# A minibinder for the small subunit of nitrite reductase

Our target was the bacterial nitrite reductase (NADH) small subunit.

Target sequence: MTAVLEPTWVNVCALRMLPPEHGVAVLLPSGEQIAVFRTQDDELFALDNLDPVSGAAVLSRGIVGDRAGRPVVSSPMHKQAFDLRTGRCLDDPTIFVRAHPVRLVAETVQVGRP

Starting binder: SDSHIIRFEAELDILAEILDENLDYAIADYDKINKTALVELYPDEDDLDEPLWMIVFFVESAEDVDIKKLVKYFFSLQ

Co-folded model of the target and the binder:
């Protein structure tokens, strides 16, 4: 019951290495790629790096911004916007990317794995 | 749009340059405790203020790591 609530935290990089409004891709040993984003307001988010619309793992290269205060990333391929909190595509509710927990501990960005 | 396709194709030229050993990259940070290497890929030697790609790899040692092979693997998963 309670044991299900603790992810395995994976180090990504020092926060200073990730500029605001930018993303970094993480290639995990499993072959999975996660994109980690920092907003202008220093919020951190993580999504799968695979853009399901284009089929290319390029979301870390997306344009970080907001729509009416909702943090989003727009894919560089087709400008589809994904909600950074939920991974849902704003323009098509049948499309989503998986969102991952993210935290900052001692100036190191970490992504949570199940 | 044609501009997004052209930009993505330019990023794929980085992969071709890795194969030709002309890629401009840097290991910007290595954490030996956590075994993470932050690699920055640059599109142009004269425009080094902002990397084109920032990629974190898990690497046992920063010495003798084959960054070009890791980057090639990263892009092969596209």
């Amino acid at each position: 019951m309670t044991a299900v609530l603790e992810p395995t935290w994976v180090n990504v990089c020092a926060l200073r290495m990730l500029p605001p409004e930018h993303g970094v891709a993480v290639l995990l040993p499993s072959g999975e790629q996660i994109a980690v984003f920092r907003t202008q307001d220093d919020e951190l988010f993580a999504l799968d790096n695979l853009d399901p619309v284009s089929g290319a793992a390029v979301l870390s290269r997306g344009i970080v911004g907001d729509r009416a205060g909702r943090p989003v990333v727009s894919s560089p391929m087709h400008k589809q916007a994904f909600d950074l909190r939920t991974g849902r595509c704003l323009d098509d509710p049948t499309i989503f990317v998986r969102a991952h927990p993210v935290r900052l501990v001692a100036e190191t960005v970490q992504v949570g794995r199940p | 749009s044609d501009s997004h396709i052209i930009r993505f194709e330019a990023e794929l030229d980085i992969l071709a340059e890795i194969l030709d050993e002309n890629l401009d990259y840097a290991i910007a940070d290595y954490d030996k405790i956590n075994k993470t290497a932050l690699v920055e890929l640059y599109p142009d030697e004269d425009d080094l203020d902002e990397p084109l790609w920032m990629i974190v790899f898990f690497v046992e040692s920063a010495e003798d790591v084959d960054i070009k092979k890791l980057v090639k693997y990263f892009f092969s998963l596209q």

All the structures and binding effects that follow were computed, not measured.

## The surface around target L27

With our first step, F57I/Q78G, the binder's predicted hold on the target loosened. Binder I57 still lay against target L27, but G78 lost the glutamine's packing and hydrogen bond to target A57, and the binder shifted. That lost anchor may have mattered, though either replacement could have been responsible.

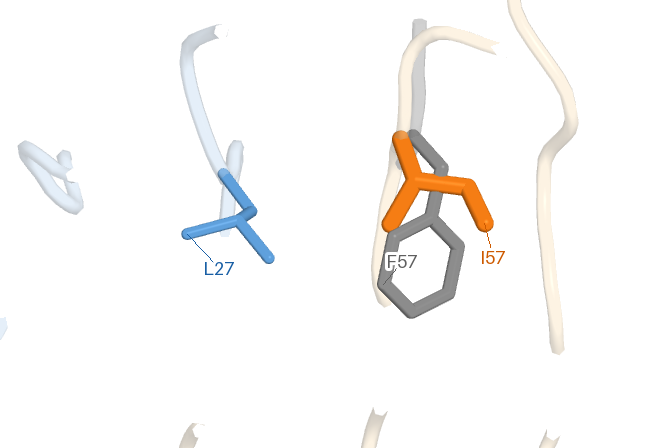
F57I beside target L27, with the old side chain in gray, the new one in orange and the target in blue. Each close-up shows one of several predicted models, with close polar atoms joined by dashes; a bond that most other predictions lack is treated as absent in the text.

On the matter of I18T/Y73R, predicted binding improved. Binder position 18 made no lasting contact before or after, and R73 rested on target L27 as the tyrosine had. Elsewhere, binder I5 reached target M77, and binder F8 reached R61 and P76, so the benefit may have been indirect. Both replacements were carried forward.

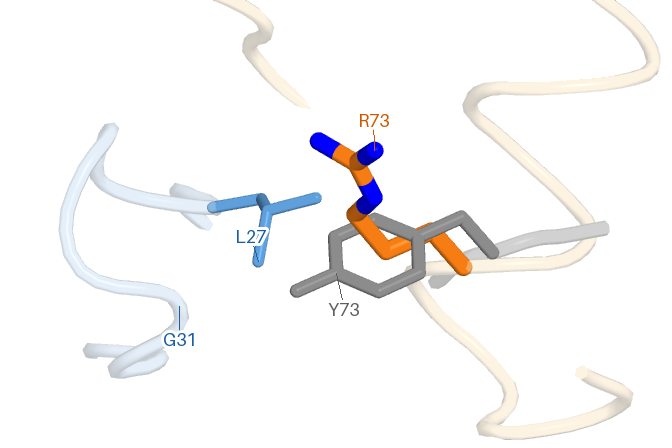
Y73R with target L27 and G31.

I33N/F58I in the binder was expected to lower affinity relative to this new best design so far. Binder position 33 stayed out of contact. Binder F58 had covered target V10, L28 and P29, whereas the smaller isoleucine missed L28, suggesting that this hydrophobic patch suited a broad ring. The pair was dropped.

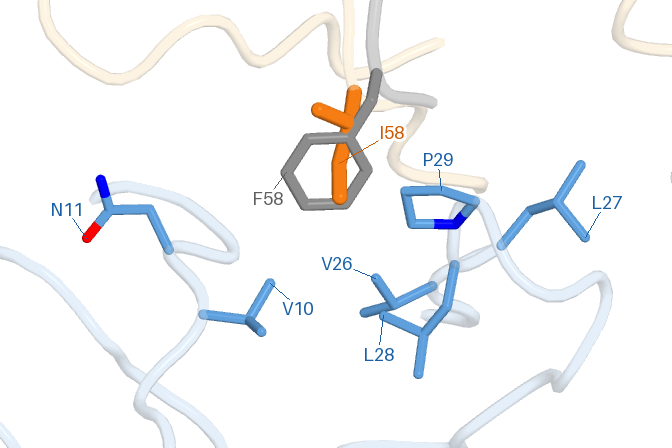
F58I among target residues including V10, L28 and P29.

## The target's N11 edge and A25 strand

For D29E/N34M, the model expected binding to fall sharply, and neither was kept. Binder D29 had formed a salt bridge with target R16 and touched M17, while binder N34 had hydrogen-bonded to target N11. Glutamate lengthened the acid and methionine removed the amide, but the variant could not be placed reliably, leaving the cause uncertain.

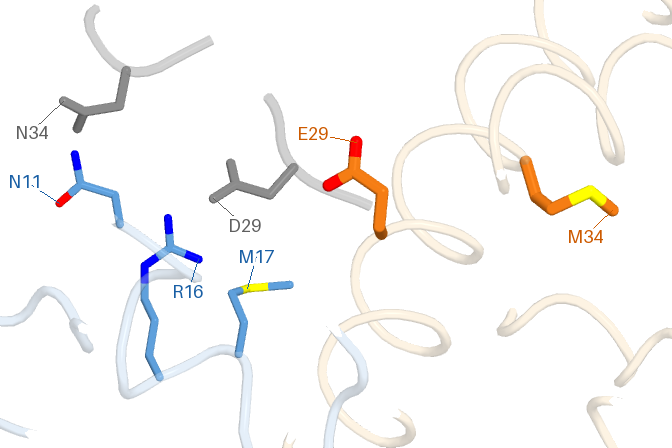
D29E/N34M laid onto the earlier pose, near target N11, R16 and M17.

With W53I/F74E, the modelled hold loosened greatly, so this step was discarded too. Binder I53 still met target R61. Binder F74 had nestled against target A25, L27 and Q33; glutamate offered only a hydrogen bond to Q33, and the binder moved. A charge on that largely nonpolar patch seemed the likelier culprit, although it was not tested alone.

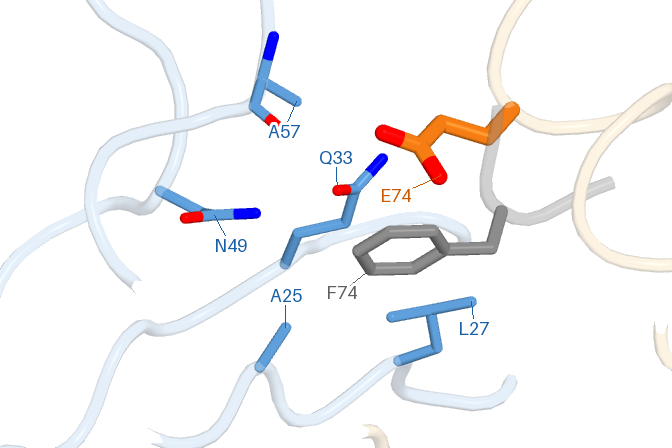
F74E with target A25, L27, Q33, N49 and A57.

On the matter of N34L/V56I, predicted binding suffered badly, and the pair was rejected. Leucine lacked the amide that had bonded binder N34 to target N11. Binder V56 had fitted against target V12 and V26, its backbone paired with A25 and L27. With no trustworthy structure for the variant, we could not tell which change mattered.

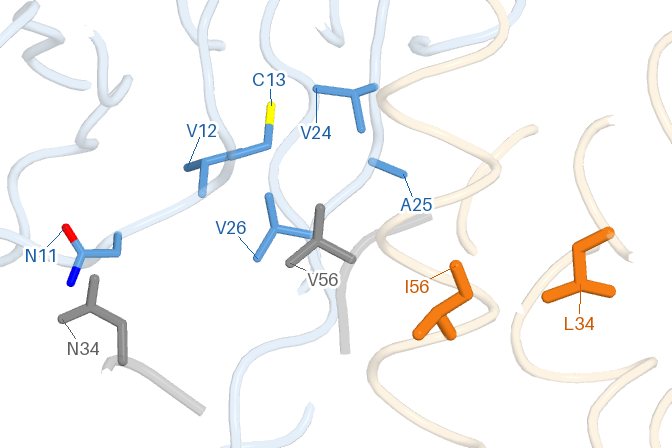
N34L/V56I laid onto the earlier pose, with target residues including N11, V12 and V26.

I55L/F57M in the binder was expected to lower affinity and was left behind. Binder I55 had leaned on target A25, and binder F57 on target L27; their successors only grazed those partners. Both were still hydrophobic, which suggested that shape mattered too.

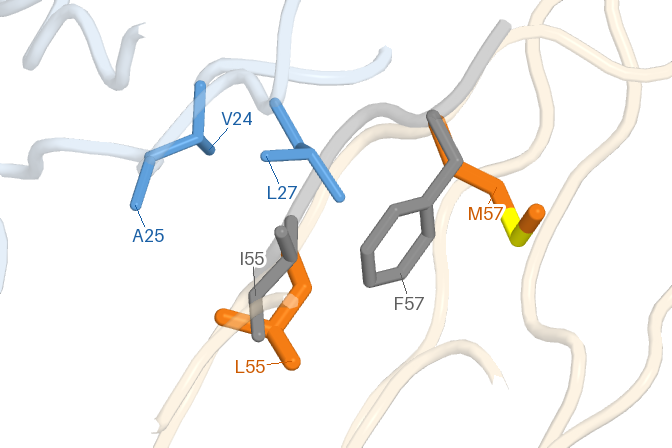
I55L/F57M opposite target V24, A25 and L27.

For D29P/N34V, the model expected binding to fall steeply, and it found no convincing arrangement. Proline could not supply binder D29's salt bridge to target R16 and may have distorted its own strand, while valine could not replace the side-chain hydrogen bond to target N11. The best design so far stood.

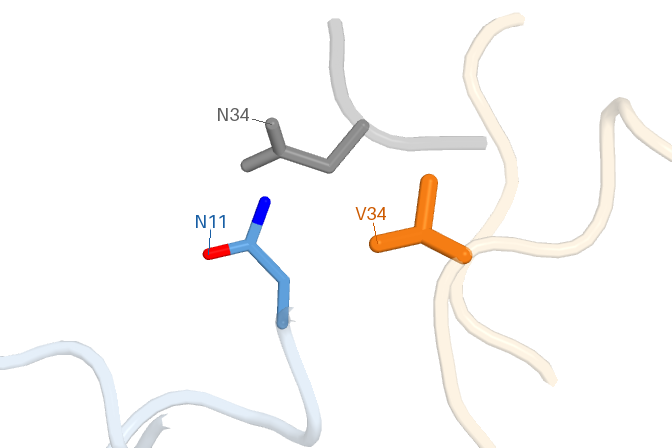
N34V laid onto the earlier pose beside target N11.

## The target's R61 side and the binder's strands

With L52A/W53Y, the predicted hold was essentially unchanged, and the pair was not adopted. Binder position 52 bonded to target R61 through its backbone, which alanine preserved. Binder Y53 lay against R61 as tryptophan had, so a smaller aromatic ring apparently sufficed.

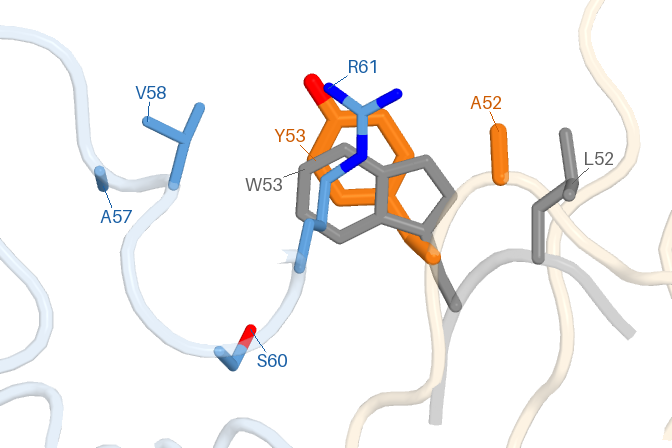
L52A/W53Y with target A57, V58, S60 and R61.

On the matter of H4E/L52K, computed binding was largely unaffected, and again nothing was carried forward. Binder H4 had rested on target K79, while glutamate only brushed that loop. Binder K52 lost the backbone hydrogen bond to target R61. Neither contact looked essential.

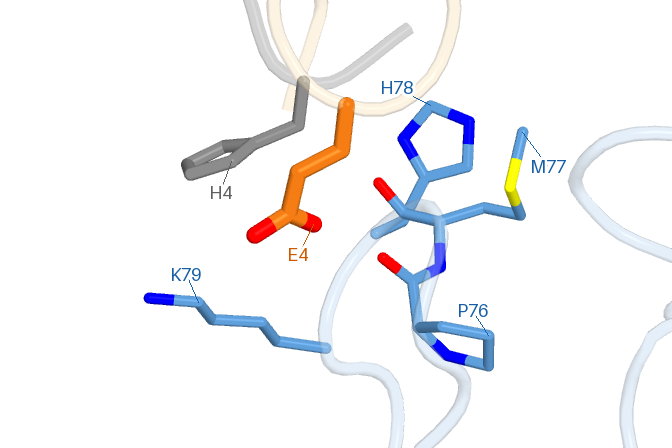
H4E near target P76, M77, H78 and K79, with the old binder laid onto the new pose.

D29N/T36D in the binder was expected to lower affinity greatly and was set aside. Asparagine removed the charge that had paired with target R16, and aspartate added one where binder T36 had skimmed target N11 and V12. Either could have hurt, but there was no dependable structure to inspect.

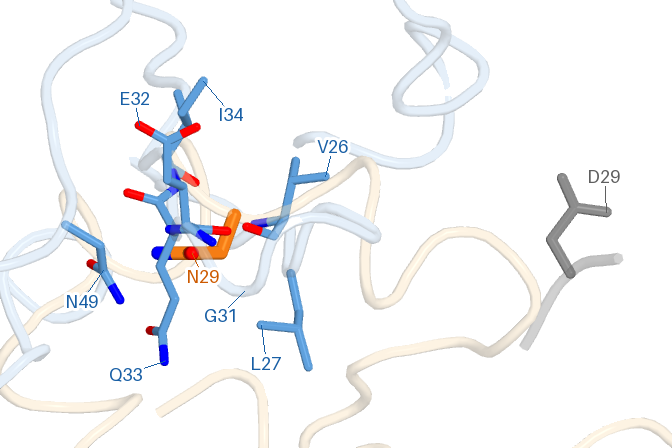
D29N laid onto the earlier pose, with target residues including V26, L27 and Q33.

For I6K/A37L, the model expected binding to rise substantially, and both joined the best design so far. Neither position held a stable target contact before or after, so direct contacts did not explain it. Elsewhere, binder T18 met target M77 and binder L19 met V58 and R61, while binder H4, I5 and F8 gave up contacts. Perhaps changes within the binder had presented that loop more favorably.

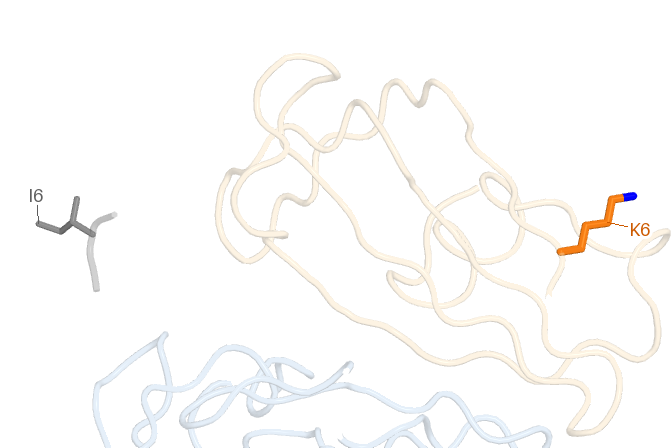
I6K, with the old binder laid onto the new pose and no target residue close enough to draw.

## The binder's helix and pairing strand

With R73Y/F74M, the predicted hold loosened markedly against that updated design, and neither was retained. Binder Y73 sat more firmly on target L27 than arginine had, but binder M74 lost the ring's contacts with target A25, L27 and Q33. The binder shifted, and its T18 and L19 lost their new contacts, hinting that F74 had helped to seat it.

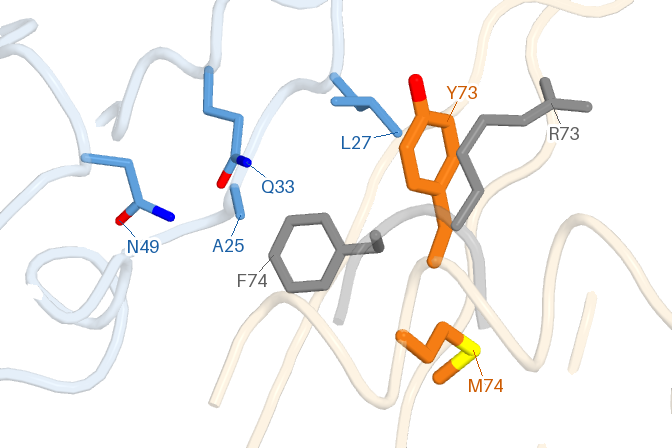
R73Y/F74M with target A25, L27, Q33 and N49.

On the matter of W53Q/V56F, modelled binding suffered, and the step was discarded. Binder Q53 stayed on target R61 but traded packing on V58 for a hydrogen bond to S60. Binder F56 kept valine's contacts and also reached target C13 and V24. Meanwhile, binder T18 and L19 lost some packing, which may have outweighed those additions.

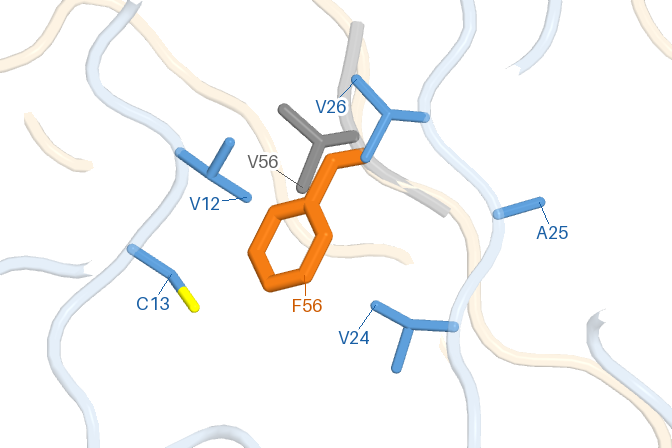
V56F among target V12, C13, V24, A25 and V26.

R73I/F74Y in the binder was expected to lower affinity severely and was not kept. Binder I73 lost arginine's faint touch on target L27. Binder Y74 gained hydrogen bonds to target N49 and the A57 backbone, but also left L27. New polar bonds apparently could not make up for lost nonpolar packing.

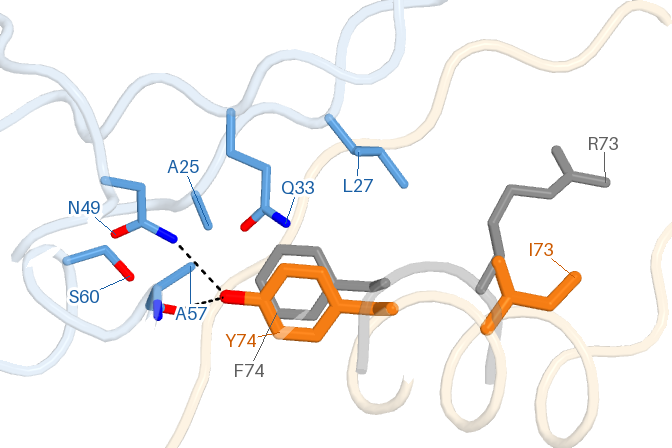
R73I/F74Y with target residues including L27, N49 and A57.

For F57L/R73H, the model expected binding to hold about level, so the best design so far remained. Binder L57 kept the packing on target L27, which histidine, like arginine, only brushed. Binder I55 lost its contact with target A25 at no evident cost.

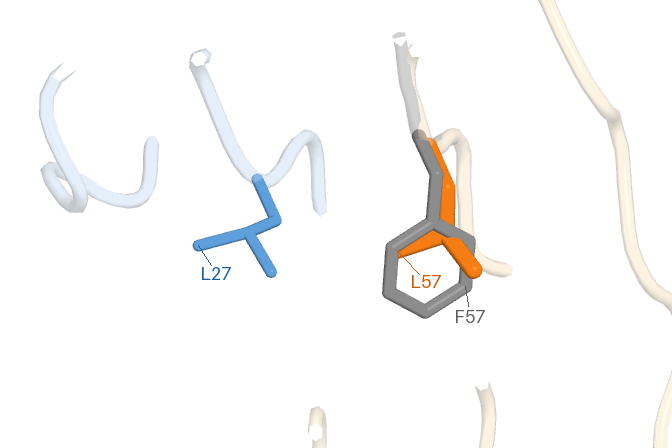
F57L against target L27.

## The interface as a whole

The best design overall carried I6K/I18T/A37L/Y73R and was predicted to bind far better than the start.

Final binder: SDSHIKRFEAELDILAETLDENLDYAIADYDKINKTLLVELYPDEDDLDEPLWMIVFFVESAEDVDIKKLVKRFFSLQ

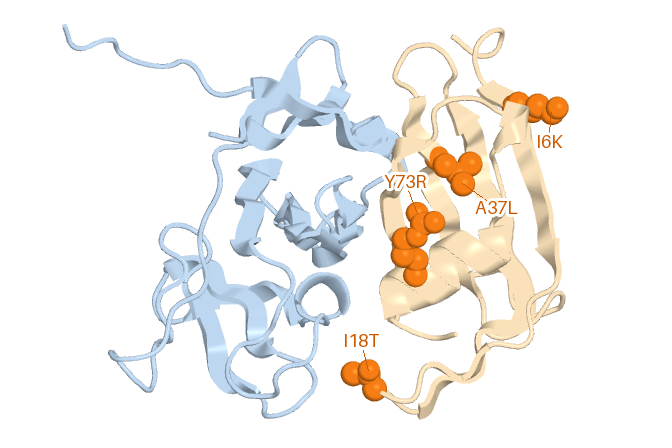
The final complex, with the target pale blue, the binder pale orange and the side chains changed from the start as orange spheres.

So what did this target want? The predictions favored a binder strand whose M54 and V56 paired backbones with target A25 and L27, with hydrophobic side chains from 53 through 58. Aromatic rings seemed best suited to 53 and 58, and compact valine to 56, whereas 57 tolerated leucine and 52 was permissive. Around that strand, binder T18 and L19 covered target V58, P76 and M77, and binder E21 formed a salt bridge with target R61.

The predictions also favored keeping the binder's phenylalanine at 74, its hydrogen-bonding asparagine at 34 and its aspartate at 29, although D29 was not among the final contacts. Every step that altered one of these fared far worse, but replacements always came in pairs, so individual blame remained an inference. The results argued against trading nonpolar packing for extra hydrogen bonds, and against overlooking positions outside the interface, where binder K6 and L37 together brought the largest predicted gain.